A proline sits in a loop of our target, a response regulator from Tamlana, beside a helical surface of leucines, a valine and lysines. Against this site we have a helical minibinder of 85 residues.

Target sequence: MHKIAIIDDNLLFRKVTQKLLFKLSIKDSQILLFENGKTALSFISDNIETPKTLPSIILLDLNMPCVNGWEFLELIKKINQDNLYQPIIHIITSSIDDNDKQKAKQTNLVSNYLVKPINLGQLQNVLNFNSNNEKMVS

Starting binder: HPLSPGELRRKIRRDIEDDASLLVDLLEWLKELKEEAERSGSEKDWRKYRTVKRQIGERYNFTVRKYGRQAFEYIGRRIREAAAQ

The predicted pose of the binder on its target:
């Protein structure tokens, strides 16, 4: 059973994303919610020996207290290198900053960059990336 | 491979329907937050309610701007239908 982590300090966004995931038939037991990067990294580190508990997909905000999205990405690199843990990471954030977009394009860990608000179709597309072989229209 | 005009129209219709359904669900959640704030009387719960209310309004406005009057009319109907249940 694939698990999906939502790492975002925004309560509405976590609720929205949870409801959208339910519409895609993702069960509540598959959803991991984190208010910041620190608690998410602690969970991953604490459970690294039981890979089935770890998220295979991470929906990551950039602007968070207590380990922001960029700091999370740097720290998860070290975990990936040491433990063969390779989640699919999608940035979903309010930032429209061109520097953030360019940095995400240059970061191999990041599969997609989406700007909030997101809808069901956008979320479905990033979760079903392998079944969508055509280039996405921005 | 780009979508045909017919495929694009159907996708846009589905997107509007999905956004409307989500907004209805969010308004139900907002009602729950208000009731909780009324029961607790705490300023923390009232701030949560007001913050979420504002954010839902921003999402509604974004949806109407993106899809225009058709989305506005459809969302209004879905909200009225949900309230009648």
């Amino acid at each position: 059973m694939h698990k999906i982590a939502i790492i975002d300090d925004n309560l509405l966004f976590r609720k929205v994303t949870q409801k959208l995931l339910f519409k895609l038939s993702i069960k509540d037991s598959q959803i991991l919610l984190f208010e910041n990067g620190k608690t998410a990294l602690s969970f991953i580190s604490d459970n690294i020996e039981t890979p089935k508990t770890l998220p295979s997909i991470i929906l990551l905000d950039l602007n968070m207290p207590c380990v922001n999205g960029w700091e999370f990405l740097e720290l998860i690199k070290k975990i990936n290198q040491d433990n063969l843990y390779q989640p699919i990471i999608h940035i979903i954030t309010s930032s429209i900053d061109d520097n953030d977009k360019q940095k995400a394009k240059q970061t191999n860990l990041v599969s997609n960059y989406l700007v909030k608000p997101i809808n069901l179709g956008q979320l479905q597309n990033v979760l079903n990336f392998n079944s969508n072989n055509e280039k996405m229209v921005s | 491979h780009p979508l045909s005009p017919g495929e694009l129209r159907r996708k846009i219709r589905r997107d509007i329907e999905d956004d409307a359904s989500l907004l209805v669900d969010l308004l139900e959640w907002l009602k729950e937050l208000k009731e909780e704030a009324e029961r607790s009387g705490s300023e923390k719960d009232w701030r949560k309610y007001r913050t979420v209310k504002r954010q839902i309004g921003e999402r509604y406005n974004f949806t109407v701007r993106k899809y225009g009057r058709q989305a506005f009319e459809y969302i209004g109907r879905r909200i009225r239908e949900a309230a009648a249940q």

Every structure and outcome here is computed, with effects judged by comparing predicted interfaces rather than by measurement. Mutations are always in the binder, and each variant is compared with the baseline, the best design so far.

Problem: Binder F62, in helix 2, rests on the proline, target P117. What is F62->Y likely to do to binding?

Solution: Likely nothing, so the baseline stays. Tyrosine also rests on P117, and its hydroxyl seems to add little to what the ring provides.

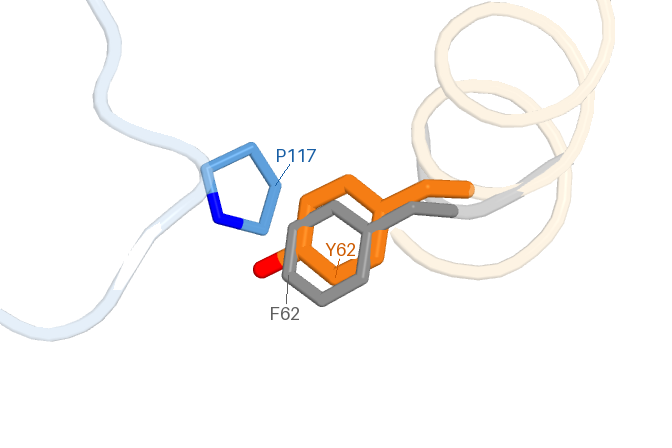
F62->Y beside target P117, with the old side chain gray, the new one orange and target residues blue. These views use one predicted model apiece and draw its polar contacts as dashes; a bond that most other predictions lack is treated as absent in the text.

Problem: Binder D18 grazes target L120, and binder L26 lies against target L12 and V16. Binder R59 meets target V16 and hydrogen-bonds to the backbone of target I118. Estimate whether D18->G, L26->F and R59->F together improve, impair or maintain binding.

Solution: They likely impair it greatly, and no reliable bound arrangement emerges. Glycine can loosen a helix, phenylalanine may crowd position 26, and a ring at 59 cannot make arginine's hydrogen bond, but we cannot separate these effects.

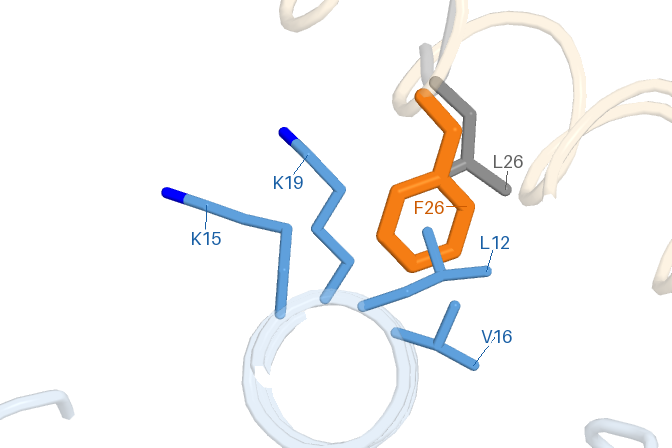
L26->F, laid onto the earlier design's pose, with target L12, K15, V16 and K19.

Problem: Binder Q55, in helix 2, leans on target L12. True or false: with Q55->N, predicted binding falls below the baseline's.

Solution: True, it is predicted to bind less well. Asparagine still meets L12, but binder W29 no longer does. The shorter side chain may unsettle the packing around that leucine.

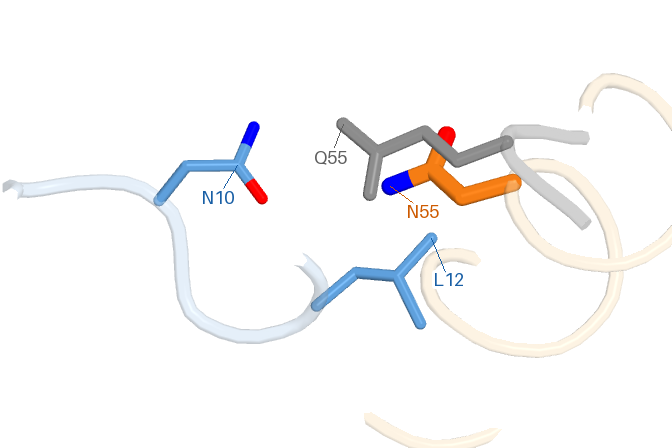
Q55->N with target N10 and L12.

Problem: Binder L22, in helix 1, lies against target K19. In your opinion, does L22->W push predicted affinity up or down?

Solution: Far down, and the binder's placement becomes uncertain. Tryptophan's double ring is probably too large for a spot so close to the target helix.

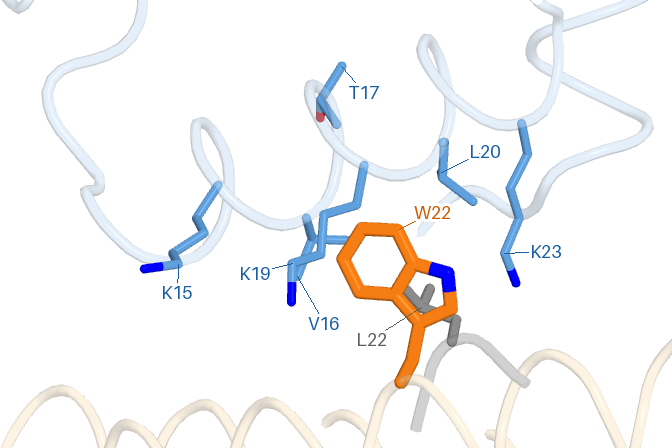
L22->W with target K15, V16, T17, K19, L20 and K23.

Problem: Binder D15 has no lasting contact, while binder D25 and F62 touch target K19 and P117, respectively. What are D15->R, D25->E and F62->L together likely to do to binding?

Solution: Likely diminish it. Yet E25 forms salt bridges with target K19 and K23, R15 brushes target N119, L62 keeps P117, and binder R59 gains target L12. These contacts don't explain the loss, and no single mutation can be blamed.

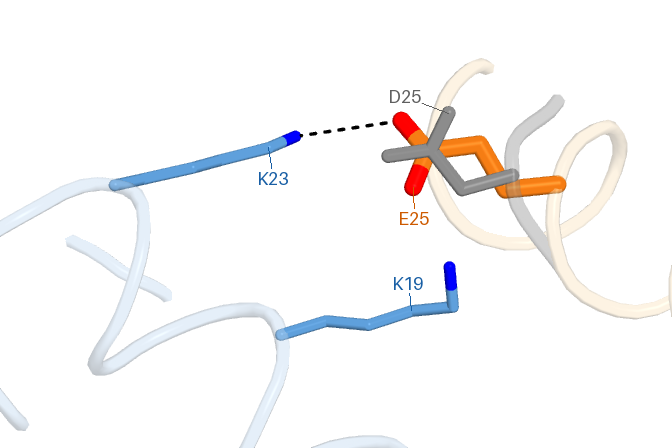
D25->E with target K19 and K23.

Problem: Binder D19 grazes target N119, binder I56 grazes target L12, and binder F62 covers target P117. Estimate whether D19->Q, I56->V and F62->I together improve, impair or maintain binding.

Solution: They likely impair it severely. The same contacts persist, and Q19 also brushes target I118. The lost charge at 19 or the smaller side chains at 56 and 62 might matter, but the cause is unresolved.

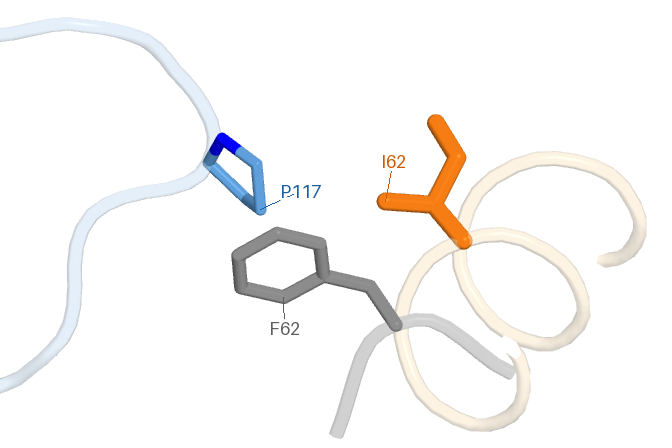
F62->I with target P117.

Problem: Binder K48, in helix 2, rests on target L11. True or false: with K48->W, predicted binding falls below the baseline's.

Solution: True, the prediction is weaker. Tryptophan reaches the same leucine and gains no other partner. Lysine may fit better because its flexible chain can cover L11 while its charge stays in water.

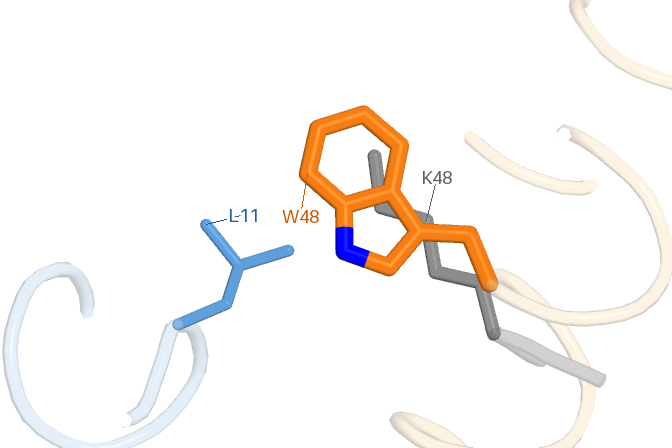
K48->W with target L11.

Problem: Binder S21, in helix 1, only skims target K23. Do you think S21->Q pushes predicted affinity up or down?

Solution: Down. Glutamine also just skims K23, so its length earns nothing. A small side chain may suit this spot, though the contacts give no clear reason.

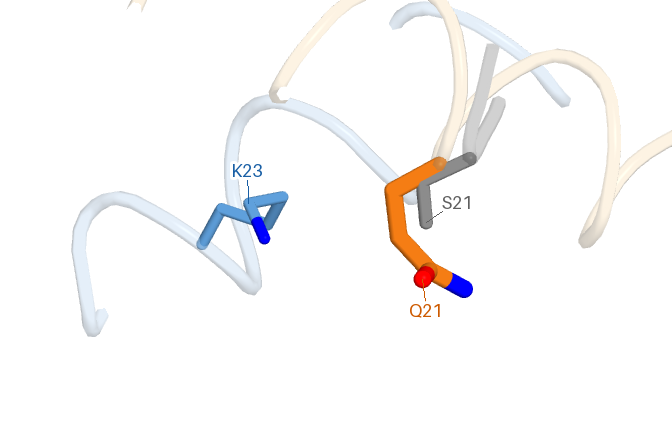
S21->Q with target K23.

Problem: Binder Q70, in helix 3, makes no lasting contact with the target. What is Q70->E likely to do to binding?

Solution: Likely enhance it, and this variant becomes the baseline. Glutamate makes no lasting contact either, so any benefit is presumably indirect, perhaps through the binder's fold or overall charge.

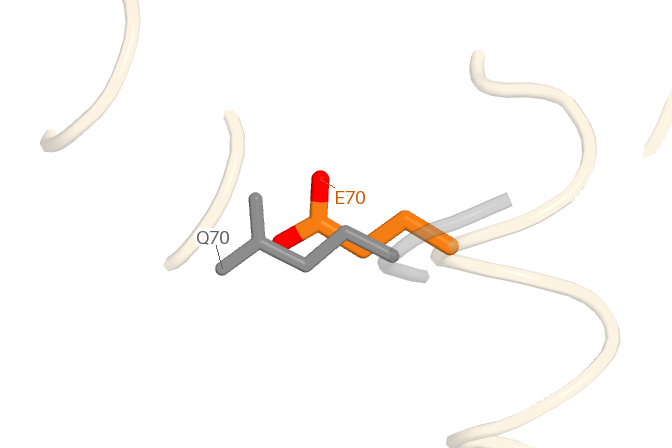
Q70->E, with no target residue near enough to draw.

Problem: Binder D25, in helix 1, sits against target K19. Estimate whether D25->I improves, impairs or maintains binding.

Solution: It likely impairs it greatly, leaving no dependable model of the complex. Isoleucine removes a negative charge beside the target's lysines, and its branched shape may also fit poorly.

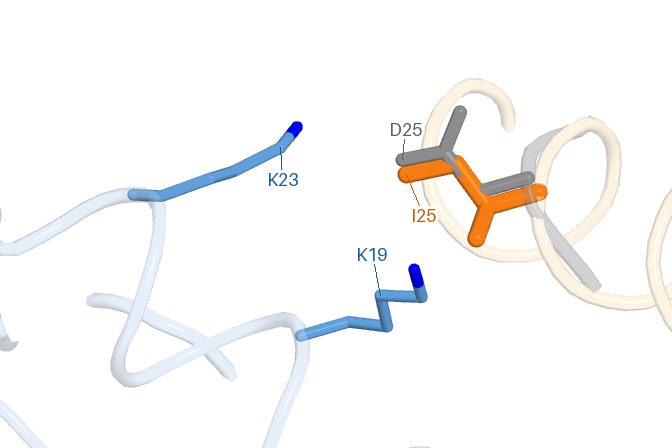
D25->I with target K19 and K23.

Problem: In the current baseline, binder D18 presses against target L120. True or false: with D18->W, predicted binding falls below the baseline's.

Solution: True, and by a wide margin. Tryptophan spreads over target L20, K23 and L120, but binder S21 loses the hydrogen bond it makes to K23 in this baseline. The ring may displace that lysine, and it also removes a nearby negative charge.

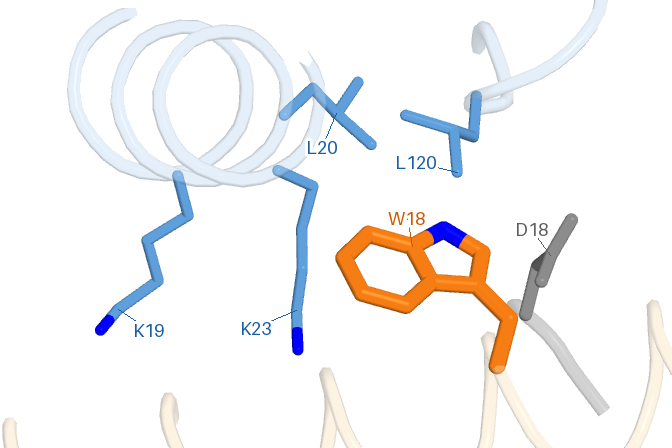
D18->W with target K19, L20, K23 and L120.

Problem: Binder Q55 still leans on target L12. Would you say Q55->E pushes predicted affinity up or down?

Solution: Up, so E55 joins E70 in the baseline. Glutamate trades the L12 contact for a hydrogen bond to target N10, in a loop. It keeps the reach that asparagine lacked, and its carboxylate is probably a better acceptor for N10 than glutamine's amide.

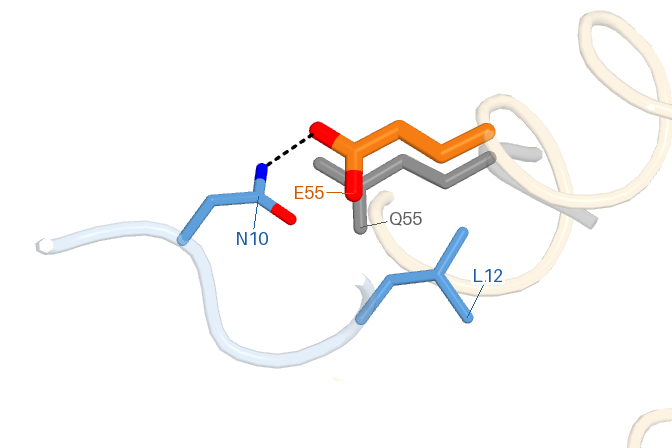
Q55->E with target N10 and L12.

Problem: Binder F62 still covers target P117. What is F62->Y likely to do to binding in this baseline?

Solution: Likely nothing, and phenylalanine stays. Tyrosine again covers P117, suggesting that either flat aromatic face suits the proline ring.

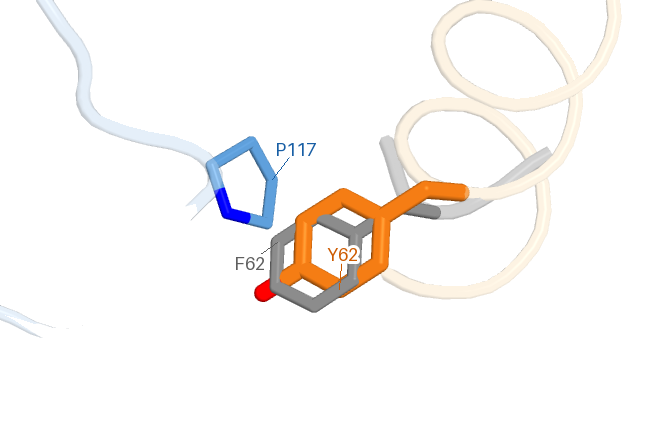
F62->Y with target P117.

Problem: Binder D15 now grazes target N119, binder W29 spans target L11, L12 and K15, and binder F62 meets target P117. Estimate whether D15->N, W29->F and F62->E together improve, impair or maintain binding.

Solution: They likely impair it. N15 and E62 have no lasting contacts, and F29 keeps L11 and K15 but misses L12. Binder R59 gains target V16 but loses its bond to the backbone of target I118. Thinner nonpolar packing is a plausible cause, though no mutation is isolated.

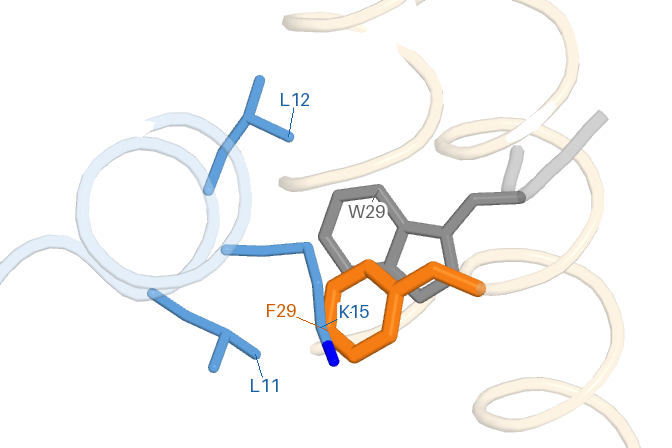
W29->F with target L11, L12 and K15.

Problem: Binder D25 lies against target K19. True or false: with D25->E alone, predicted binding falls below the baseline's.

Solution: False; it is predicted to bind about as well, and aspartate stays. Glutamate keeps the contact and adds salt bridges to target K19 and K23. Exposed salt bridges often yield little, since water competes for both partners. Given the isoleucine result, having an acid here seems to matter more than its length.

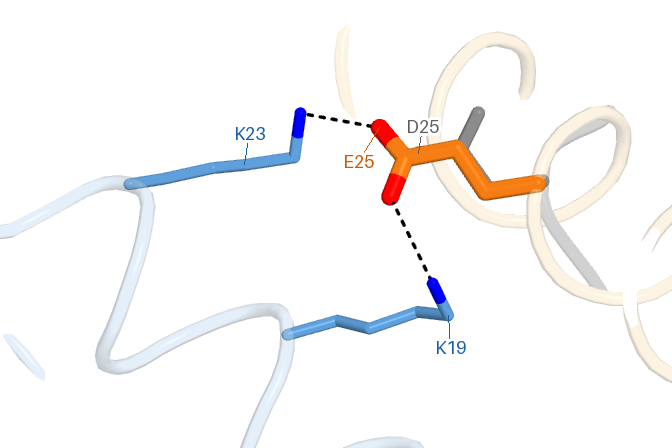
D25->E with target K19 and K23.

Problem: Binder E17, in helix 1, has no lasting partner on the target. In your view, does E17->M push predicted affinity up or down?

Solution: Neither direction, it seems, and the baseline stands. Methionine finds no partner either, which probably explains the tolerance.

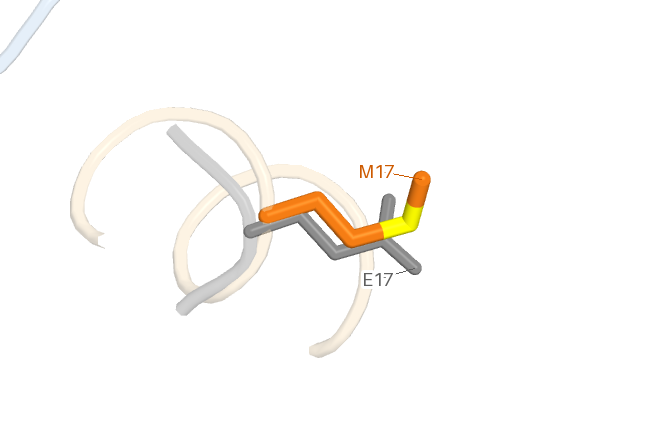
E17->M, with no target residue near enough to draw.

Problem: Binder R47, in helix 2, forms no stable contact with the target. What is R47->E likely to do to binding?

Solution: Likely nothing, so arginine stays. Glutamate also remains clear of the target. Evidently, making the binder more negative does not help at every position.

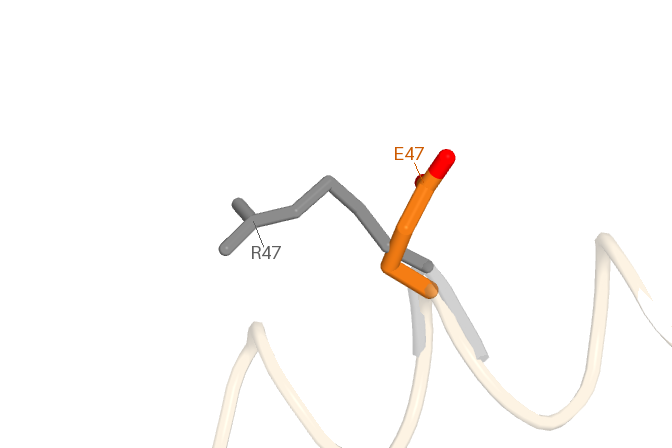
R47->E, with no target residue near enough to draw.

Problem: Binder D19 grazes target N119, binder F62 covers target P117, and binder F72, in helix 3, has no lasting contact. Estimate whether D19->E, F62->Y and F72->K together improve, impair or maintain binding.

Solution: They likely improve it, and all three enter the baseline. Y62 keeps P117, while E19 and K72 have no lasting contacts, so the interface doesn't explain the gain. Tyrosine alone made little difference, which points to the other two mutations or to the combination.

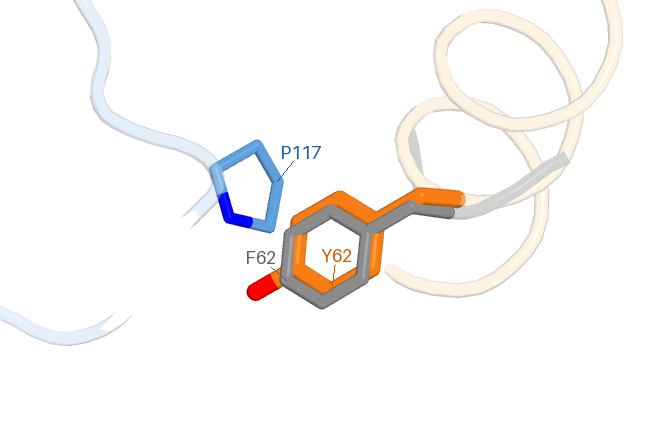
F62->Y with target P117.

Problem: Binder Y67, in helix 2, lightly touches target N119. True or false: with Y67->H, predicted binding falls below the baseline's.

Solution: False; it is expected to bind about as well, and tyrosine stays. Histidine lets go of N119, and binder L22 loses touch with target L20. Both contacts may be minor.

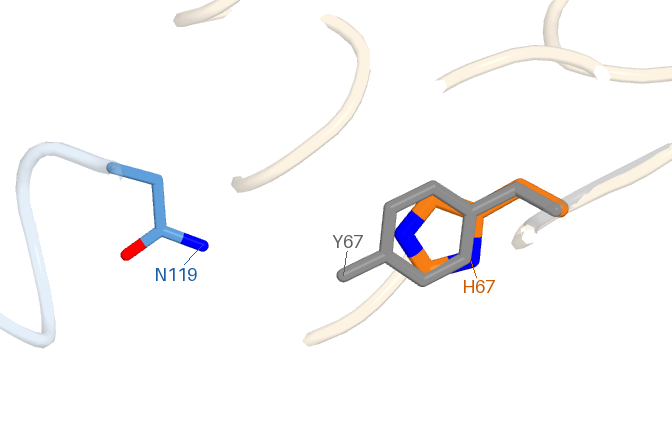
Y67->H with target N119.

The best design carries D19->E, Q55->E, F62->Y, Q70->E and F72->K. It is predicted to bind far better than the start, with a confidently modelled interface.

Final binder: HPLSPGELRRKIRRDIEDEASLLVDLLEWLKELKEEAERSGSEKDWRKYRTVKREIGERYNYTVRKYGREAKEYIGRRIREAAAQ

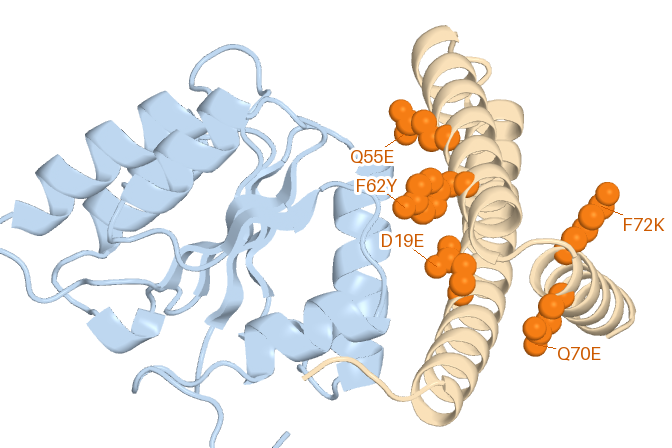
The final complex, with the target pale blue, the binder pale orange and side chains that differ from the start as orange spheres.

For this target, the predictions favor a closely fitted nonpolar center. Binder L22 meets target K19 and L20, binder L26 and I56 cover target L12, with L26 also on V16, and binder W29 spans target L11, L12 and K15. Binder K48 rests on target L11, and either phenylalanine or tyrosine at 62 suits target P117. Support for L26, W29, I56 and R59 is less direct, since they were changed only in combinations.

Around that center, the predictions favor an acid at 25 by target K19, a small serine at 21 by target K23, and aspartate at 18 by target L120. Glutamate at 55 bonds to target N10, and arginine at 59 to the backbone of target I118. Away from the contacts, they favor keeping E70 and the combination containing E19 and K72. They argue against tryptophan at 18, 22 or 48, glutamine at 21, isoleucine at 25 and asparagine at 55, and against assuming that added contacts mean a better design.